The target is the large ribosomal subunit protein bL21 from Actinomycetota: MYAVIATGGKQVRVAEGQQVHVELLGLEQGASVDFTPVLVVDGDTVLATPTQLAGSKVSGRIVGSAAGPKINGFTYKRRTNQRRRYGHRQHYQVVEITSIAKG

The starting binder is a nanobody: QLQLVESGGGLVQAGGSMRLSCAASGSIDNYLVGWHRQAPGKQRELVAAIRDSIGHNDDSVKGRFTISRDNTKNTVYLQMNSLKVEDTAVYYCARSDGRGMREFDYWGQGTQVTVSS

In silico complex, binder last:
Amino acid sequence: MYAVIATGGKQVRVAEGQQVHVELLGLEQGASVDFTPVLVVDGDTVLATPTQLAGSKVSGRIVGSAAGPKINGFTYKRRTNQRRRYGHRQHYQVVEITSIAKG
Amino acid sequence: QLQLVESGGGLVQAGGSMRLSCAASGSIDNYLVGWHRQAPGKQRELVAAIRDSIGHNDDSVKGRFTISRDNTKNTVYLQMNSLKVEDTAVYYCARSDGRGMREFDYWGQGTQVTVSS
């Protein structure tokens, strides 16, 4: 069984036990989060409409943090300009998916 | 400037329910919005937060409080069920502009919730 969640402007396929990067929430390690899935697939069963997905839930736990390296422009590799205009340090937290429940 | 206005507070008996609303004067899409509370003599603490489809509830209120938002309005709700006397506090709505829960940039004036036994 897997679900698709929308995070950071993209759709990510997740299964129980998988880790995903999500936009920064500022939560402590071990904190619980919930996602509303946009798709749930369980074998041949596909839940894709709001009615079919009602009650469905993707649960996770914060297990770490990551500041994505900004490799915007390969011309900067040592000290980029510190003003934020540079770059995009993408601030992520790592979530381990603990369960996927169908409604 | 963004304004946040809380409403829905008041007096309620223990075991009761209440819904708080936080109306924003501007967009809250892609922003983290949190409900915080401060009981007398205590530090202000986060109760729940939501960013788009990702929600979080503090463990002290898990199962009793639910944060949600109305996608057609710039409004975030806190549904509080099974209220206890220890939930008595001023409840604040806040929005963070980019650093998650570490820094909230806009704050409402608060709404009092009083739970009587």

The site combines target strand residues Ala31 to Phe35, Val38 and Arg61 with loop residues Glu23 to Leu27, Thr36 and Pro37. Numbering is sequential along each chain rather than by an antibody scheme, and residues belong to the binder unless marked as the target's. All structures and outcomes here are computed, and none is confirmed by experiment. Each round edits the best design so far, called the parent.

Round 1 combines I54K, R99Y and M101Y. In CDR2, Ile54 rests on target Phe35. In CDR3, Arg99 lies near the like charge of target Arg84, while Met101 makes a backbone hydrogen bond with target Leu25 and covers target Gly26 and Leu27. Predicted binding is weaker. The variant has no reliable pose, and the blame cannot be divided among the edits.

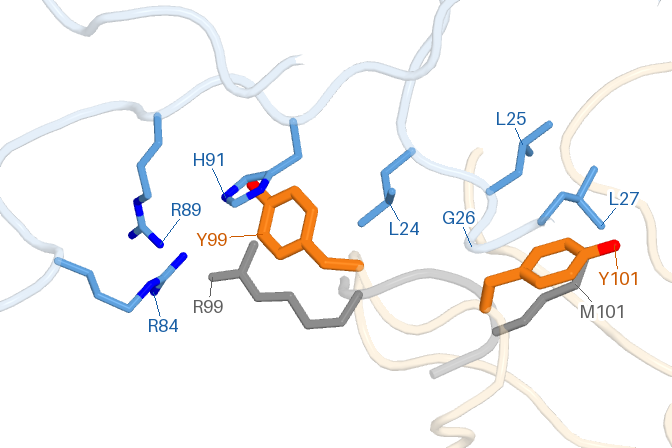
R99Y and M101Y laid onto the parent's pose near target Leu24 to Leu27 and Arg84, with old side chains gray, new ones orange and target residues blue. Only one of the repeated predictions is pictured each time, with dashes for its possible hydrogen bonds; the text goes by what most predictions agree on, which may be fewer bonds.

Round 2 makes H56Y, G100D and D105A. His56 in CDR2 contacts target Leu27 and hydrogen-bonds to the backbone of target Ser32. In CDR3, Gly100 grazes target Leu24 to Gly26, and Asp105 has no lasting contact. The set is predicted to be neutral, so the parent stays. Tyr56 lies against target Leu27 and Ala31 without the hydrogen bond, and neither Asp100 nor Ala105 engages. Arg99 gains a salt bridge to target Glu23, and Met101 trades target Leu27 for Leu24. Gains and losses may cancel.

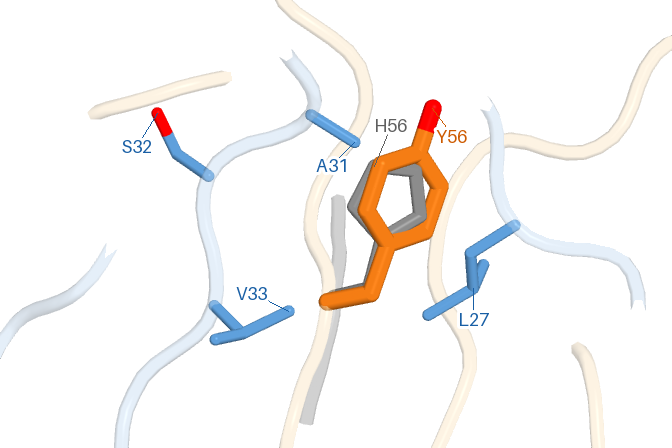
H56Y with target Leu27, Ala31, Ser32 and Val33.

Round 3 is R51K in CDR2, where the arginine leans on target Glu23 and Leu25 and hydrogen-bonds to the backbone of target Leu24. Predicted binding is essentially unchanged, and Arg51 stays. Lysine still touches target Leu25 and forms a salt bridge with target Glu23, which may offset the lost hydrogen bond.

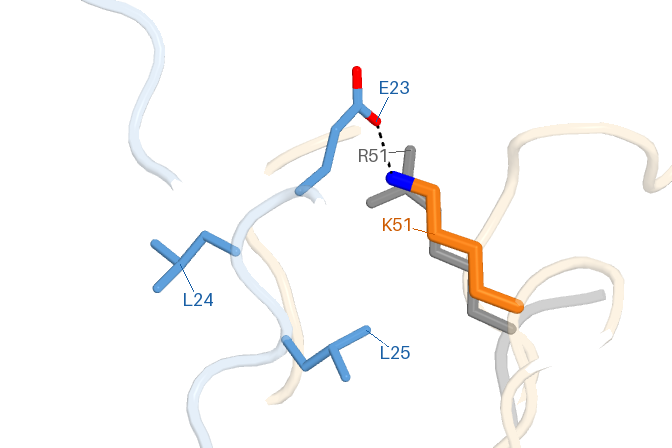
R51K with target Glu23, Leu24 and Leu25.

Round 4, M101G, removes the side chain lying over target Gly26 and Leu27. The edit is predicted to be deleterious, and the model cannot place the binder with confidence. Glycine can still make backbone hydrogen bonds, so the cost probably comes from lost packing or a floppier CDR3.

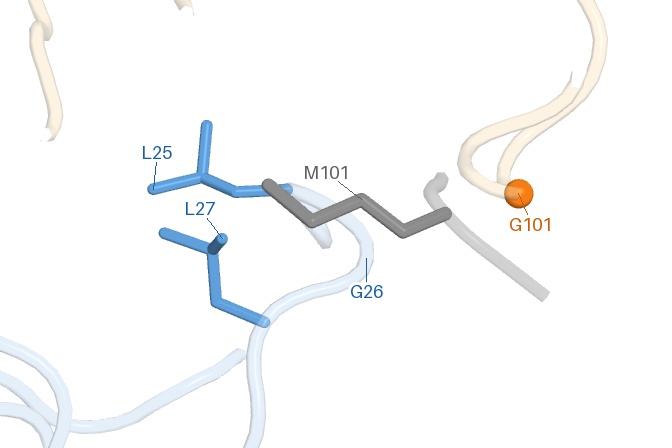
M101G with target Leu25, Gly26 and Leu27.

Round 5 makes L32W in CDR1, where the leucine sits against target Leu25. The variant is predicted to bind better and becomes the parent. Trp32 keeps that contact and adds a hydrogen bond to the same residue's backbone. Elsewhere, framework Lys62 meets target Ser32, and Arg99 pairs with target Glu23. The indole likely suits this spot because it offers both a broad nonpolar face and an NH donor.

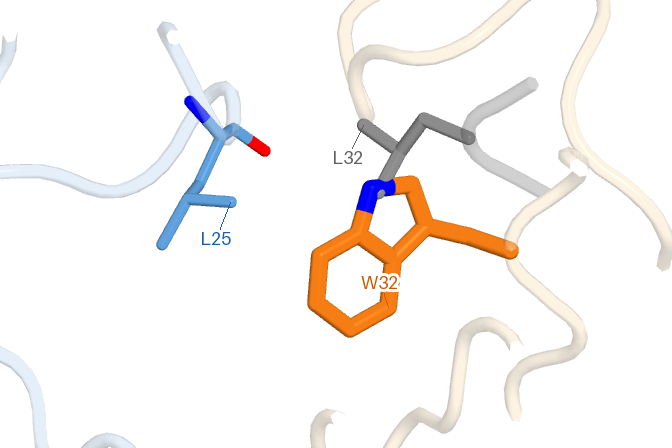
L32W with target Leu25.

Round 6 is G55P in CDR2, where the glycine's backbone hydrogen-bonds to that of target Asp34. Predicted binding is much weaker, and no dependable pose emerges. Proline lacks an amide hydrogen and restricts backbone angles, either of which could prevent pairing with the target strand.

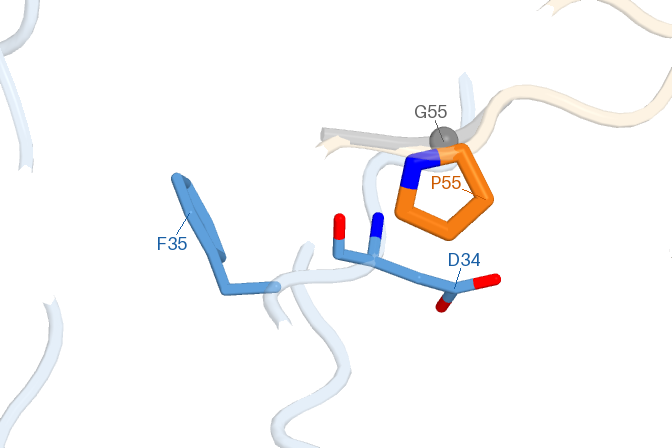
G55P laid onto the parent's pose near target Asp34 and Phe35.

Round 7, W32I, replaces the indole that touches and hydrogen-bonds to target Leu25. The variant is predicted to bind worse. Its placement is uncertain, but a short, branched side chain with no donor presumably cannot do both of tryptophan's jobs.

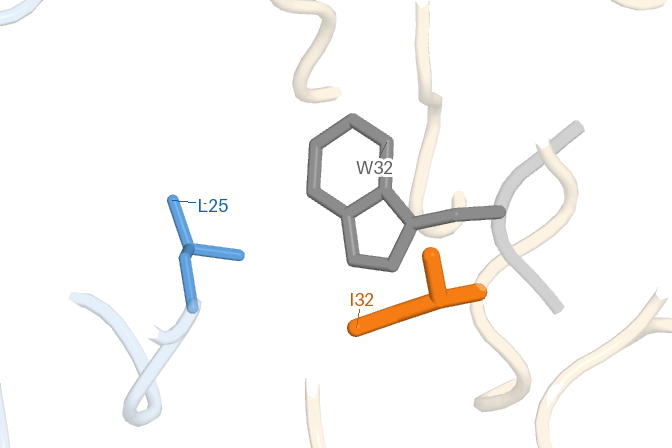
W32I with target Leu25.

Round 8 makes H56L, changing the residue that contacts target Leu27 and the backbone of target Ser32. This is predicted to be strongly deleterious, with no trustworthy pose to inspect. Tyrosine also gives up the hydrogen bond yet is tolerated alongside other edits in round 2, so a flat ring may be what matters.

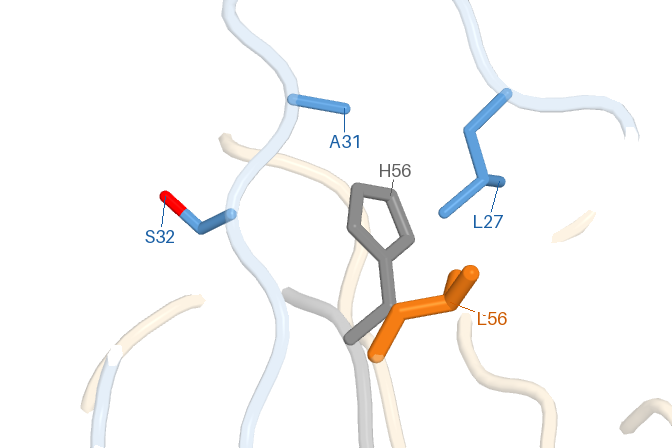
H56L with target Leu27, Ala31 and Ser32.

Round 9 is G100I, at a glycine that only brushes target Leu25 in the parent. Predicted binding is much stronger, and the edit is carried forward. Ile100 settles against target Leu24, and Met101 recovers the backbone hydrogen bond to target Leu25 seen in the starting design. The new side chain probably buries nonpolar surface while steadying CDR3.

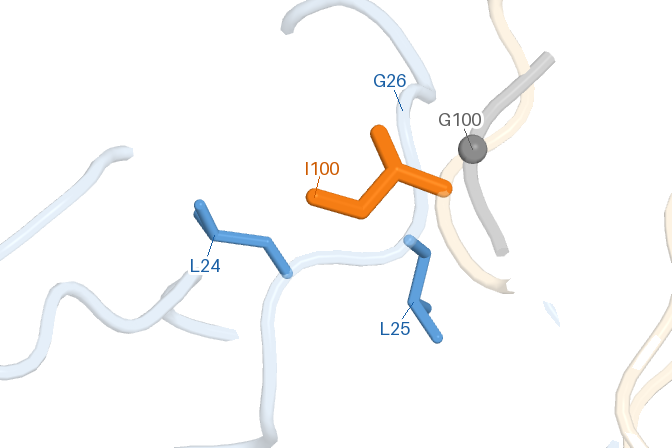
G100I with target Leu24, Leu25 and Gly26.

Round 10 makes M101Q, where methionine pairs with the backbone of target Leu25 and covers target Gly26 and Leu27. The variant is predicted to bind worse. Gln101 keeps the backbone bond but loses the packing, suggesting that a polar amide of similar length is a poor substitute for the thioether.

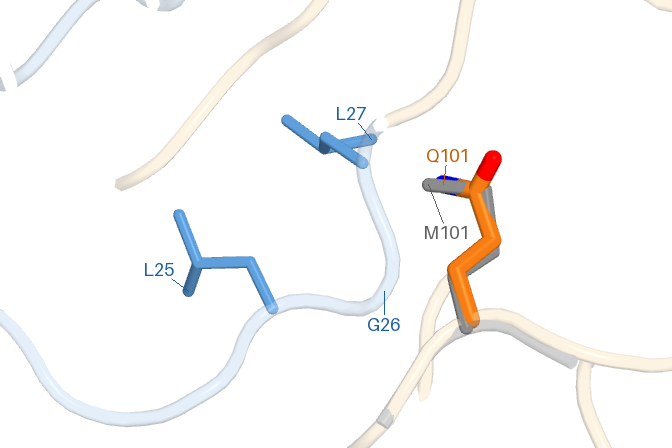
M101Q with target Leu25, Gly26 and Leu27.

Round 11, I100V, shortens the side chain on target Leu24. The edit is predicted to be neutral, and the parent keeps Ile100. Valine reaches the same leucine, so the extra carbon seems dispensable.

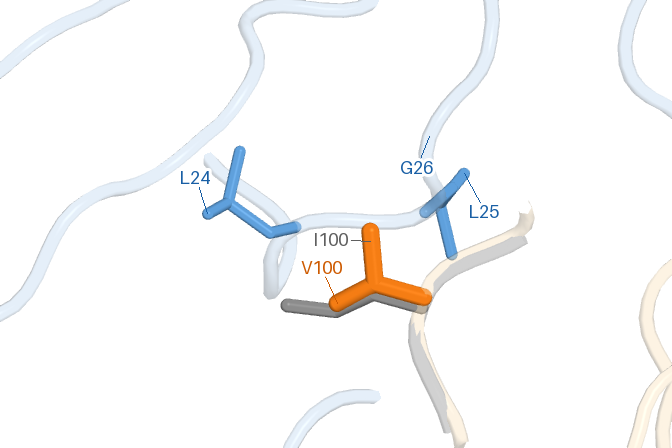
I100V with target Leu24, Leu25 and Gly26.

Round 12, M101Y, puts a ring in place of the methionine beside target Leu25 to Leu27. Predicted binding is weaker. Tyr101 preserves the local contacts, but hydrogen bonds disappear between Trp32 and target Leu25 and between Asn57 and target Ser32. The bulkier, stiffer side chain may nudge the whole binder out of position.

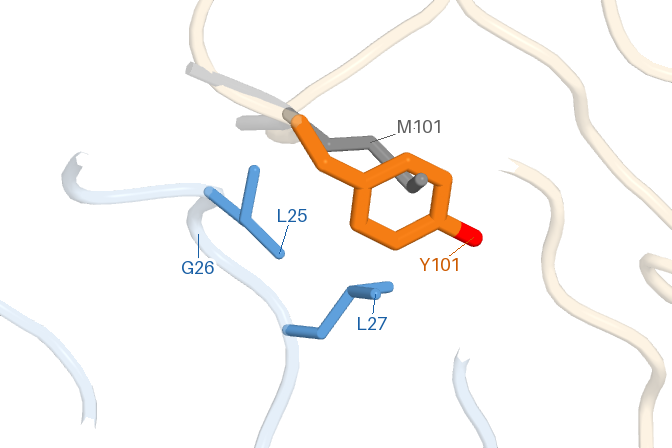
M101Y with target Leu25, Gly26 and Leu27.

Round 13 combines S53R, I54V and N57L in CDR2. Ser53 and Asn57 hydrogen-bond through their backbones to target Thr36 and Ser32 respectively, and Ile54 touches target Leu25 and Phe35. The set is predicted to be beneficial, and all three edits enter the parent. Those contacts persist, while Arg53 also lies along target Thr36 and Val38 and hydrogen-bonds to the backbone of target Pro37. Framework Asp59 gains a salt bridge with target Arg61. Arginine's reach is a possible contributor, but no edit is isolated here.

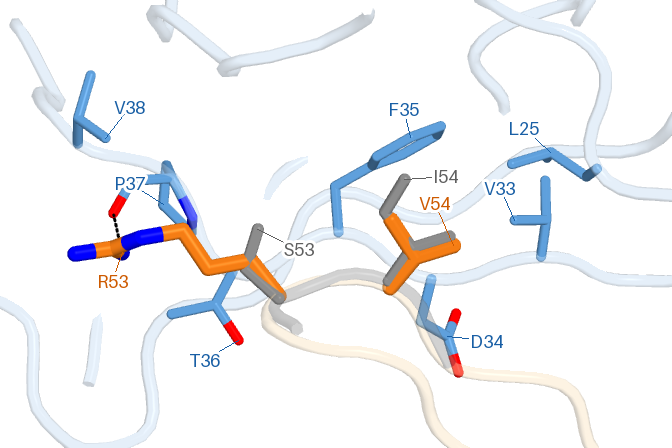
S53R and I54V with target Leu25 and Val33 to Val38.

Round 14 makes R51G, R53S and L57I. Arg51 now forms a salt bridge with target Glu23, Arg53 spans target Thr36 to Val38, and the Leu57 backbone bonds to target Ser32. The variant is predicted to bind far worse. Gly51 loses contact, and Ser53 and Ile57 only skim the target. Trp32 loses its hydrogen bond and Met101 leaves target Gly26, although Asp59 and Lys62 gain hydrogen bonds to target Ser32. The interface appears to loosen broadly, with no single edit clearly responsible.

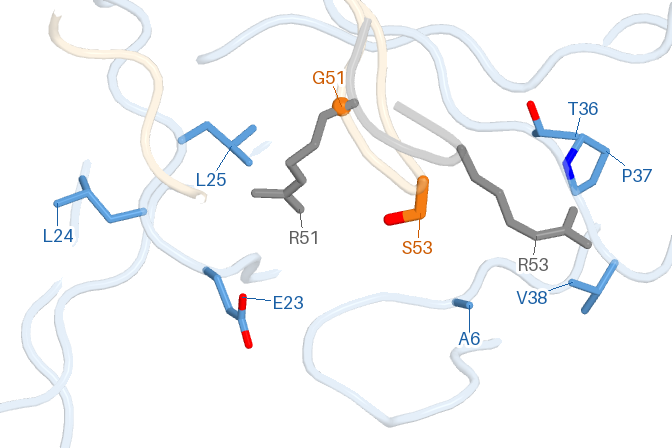
R53S and R51G with target Glu23 to Leu25 and Thr36 to Val38.

Round 15 is R51Y alone, at the salt bridge with target Glu23. Predicted binding is much weaker. Tyr51 hardly reaches the glutamate, and target Leu25 loses both its hydrogen bond from Trp32 and its contact with Val54, though Arg99 gains a bond to the backbone of target Leu24. Since lysine is tolerated in an earlier parent, positive charge is the likely requirement.

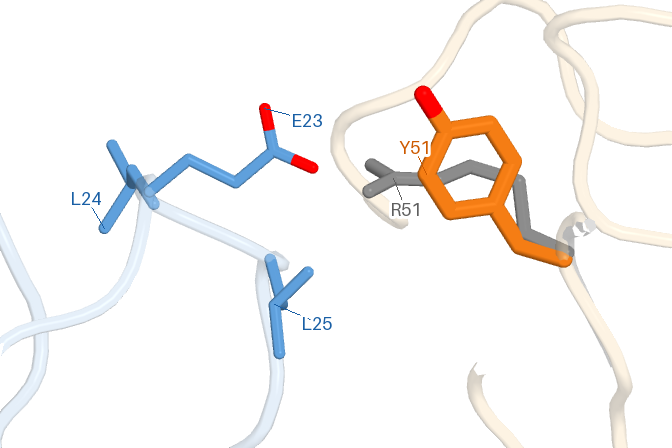
R51Y with target Glu23, Leu24 and Leu25.

Round 16, W32Y, exchanges the aromatic group that rests on target Leu25 and bonds to its backbone. The edit is predicted to be deleterious. Tyr32 makes only glancing contact with that leucine, and Val54 loses it too. Tyrosine has a ring and a donor, but apparently not in the geometry that the indole provides.

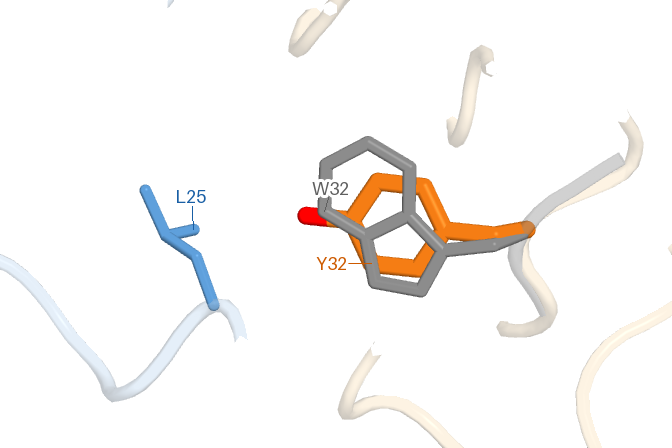
W32Y with target Leu25.

Round 17 combines R51S, R53K and I100W, at residues that respectively contact target Glu23, Thr36 to Val38, and Leu24. The variant is predicted to bind much worse. Ser51 has no stable partner, Lys53 holds only target Thr36, and Trp100 covers target Leu24 and Leu25. Leu57 loses its bond to target Ser32, and Met101 its contact with target Gly26. Loss of the charge at 51 would fit round 15, but the other edits may contribute.

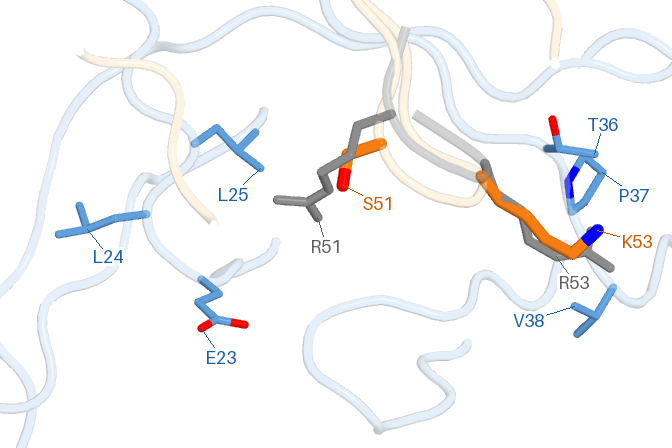
R53K and R51S with target Glu23 to Leu25 and Thr36 to Val38.

Round 18 is R53Q, at the arginine running along target Thr36 to Val38. Predicted binding is about the same, and Arg53 stays. Gln53 keeps the backbone bond and packing with target Thr36, so the further contacts with target Pro37 and Val38 seem to add little.

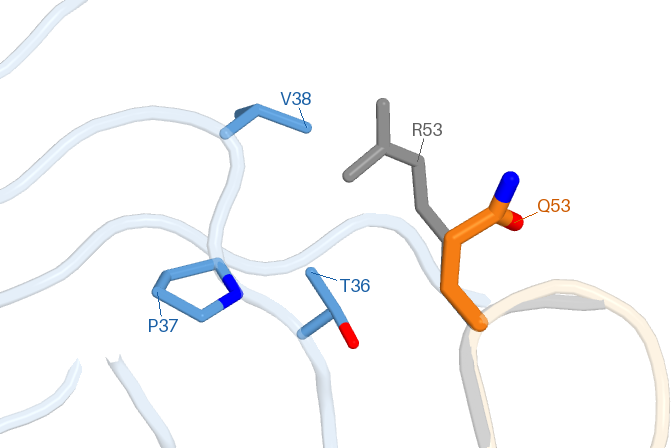
R53Q with target Thr36, Pro37 and Val38.

The best design is the round 13 variant, carrying L32W, S53R, I54V, N57L and G100I: QLQLVESGGGLVQAGGSMRLSCAASGSIDNYWVGWHRQAPGKQRELVAAIRDRVGHLDDSVKGRFTISRDNTKNTVYLQMNSLKVEDTAVYYCARSDGRIMREFDYWGQGTQVTVSS

It is predicted to bind far better than the start, and its interface is modelled with confidence.

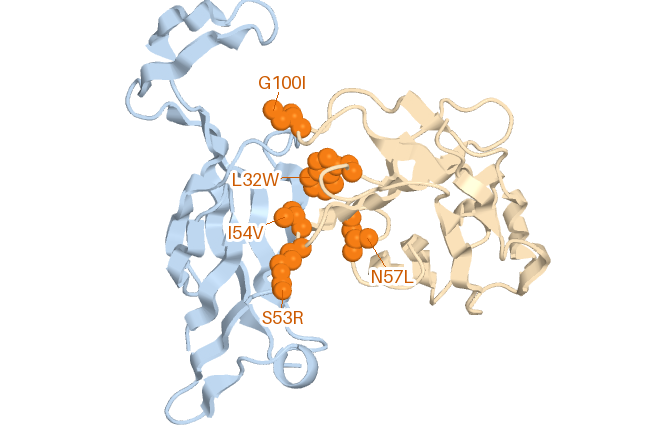
The whole final complex, with the target pale blue, the binder pale orange and the side chains that differ from the start as orange spheres.

The predictions favor a binder that grips the target's Glu23 to Leu27 loop while pairing CDR2 with the neighboring strand. On the loop, they favor tryptophan at 32 for target Leu25, isoleucine or valine at 100 for target Leu24, methionine at 101 over target Gly26 and Leu27, and a positive side chain at 51 facing target Glu23. Along the strand, they favor glycine at 55, histidine or perhaps another ring at 56, and backbone hydrogen bonds from 53, 55 and 57, with either arginine or glutamine at 53. They disfavor an uncharged residue at 51, proline at 55, leucine at 56, smaller substitutes for Trp32, and glycine, glutamine or tyrosine at 101.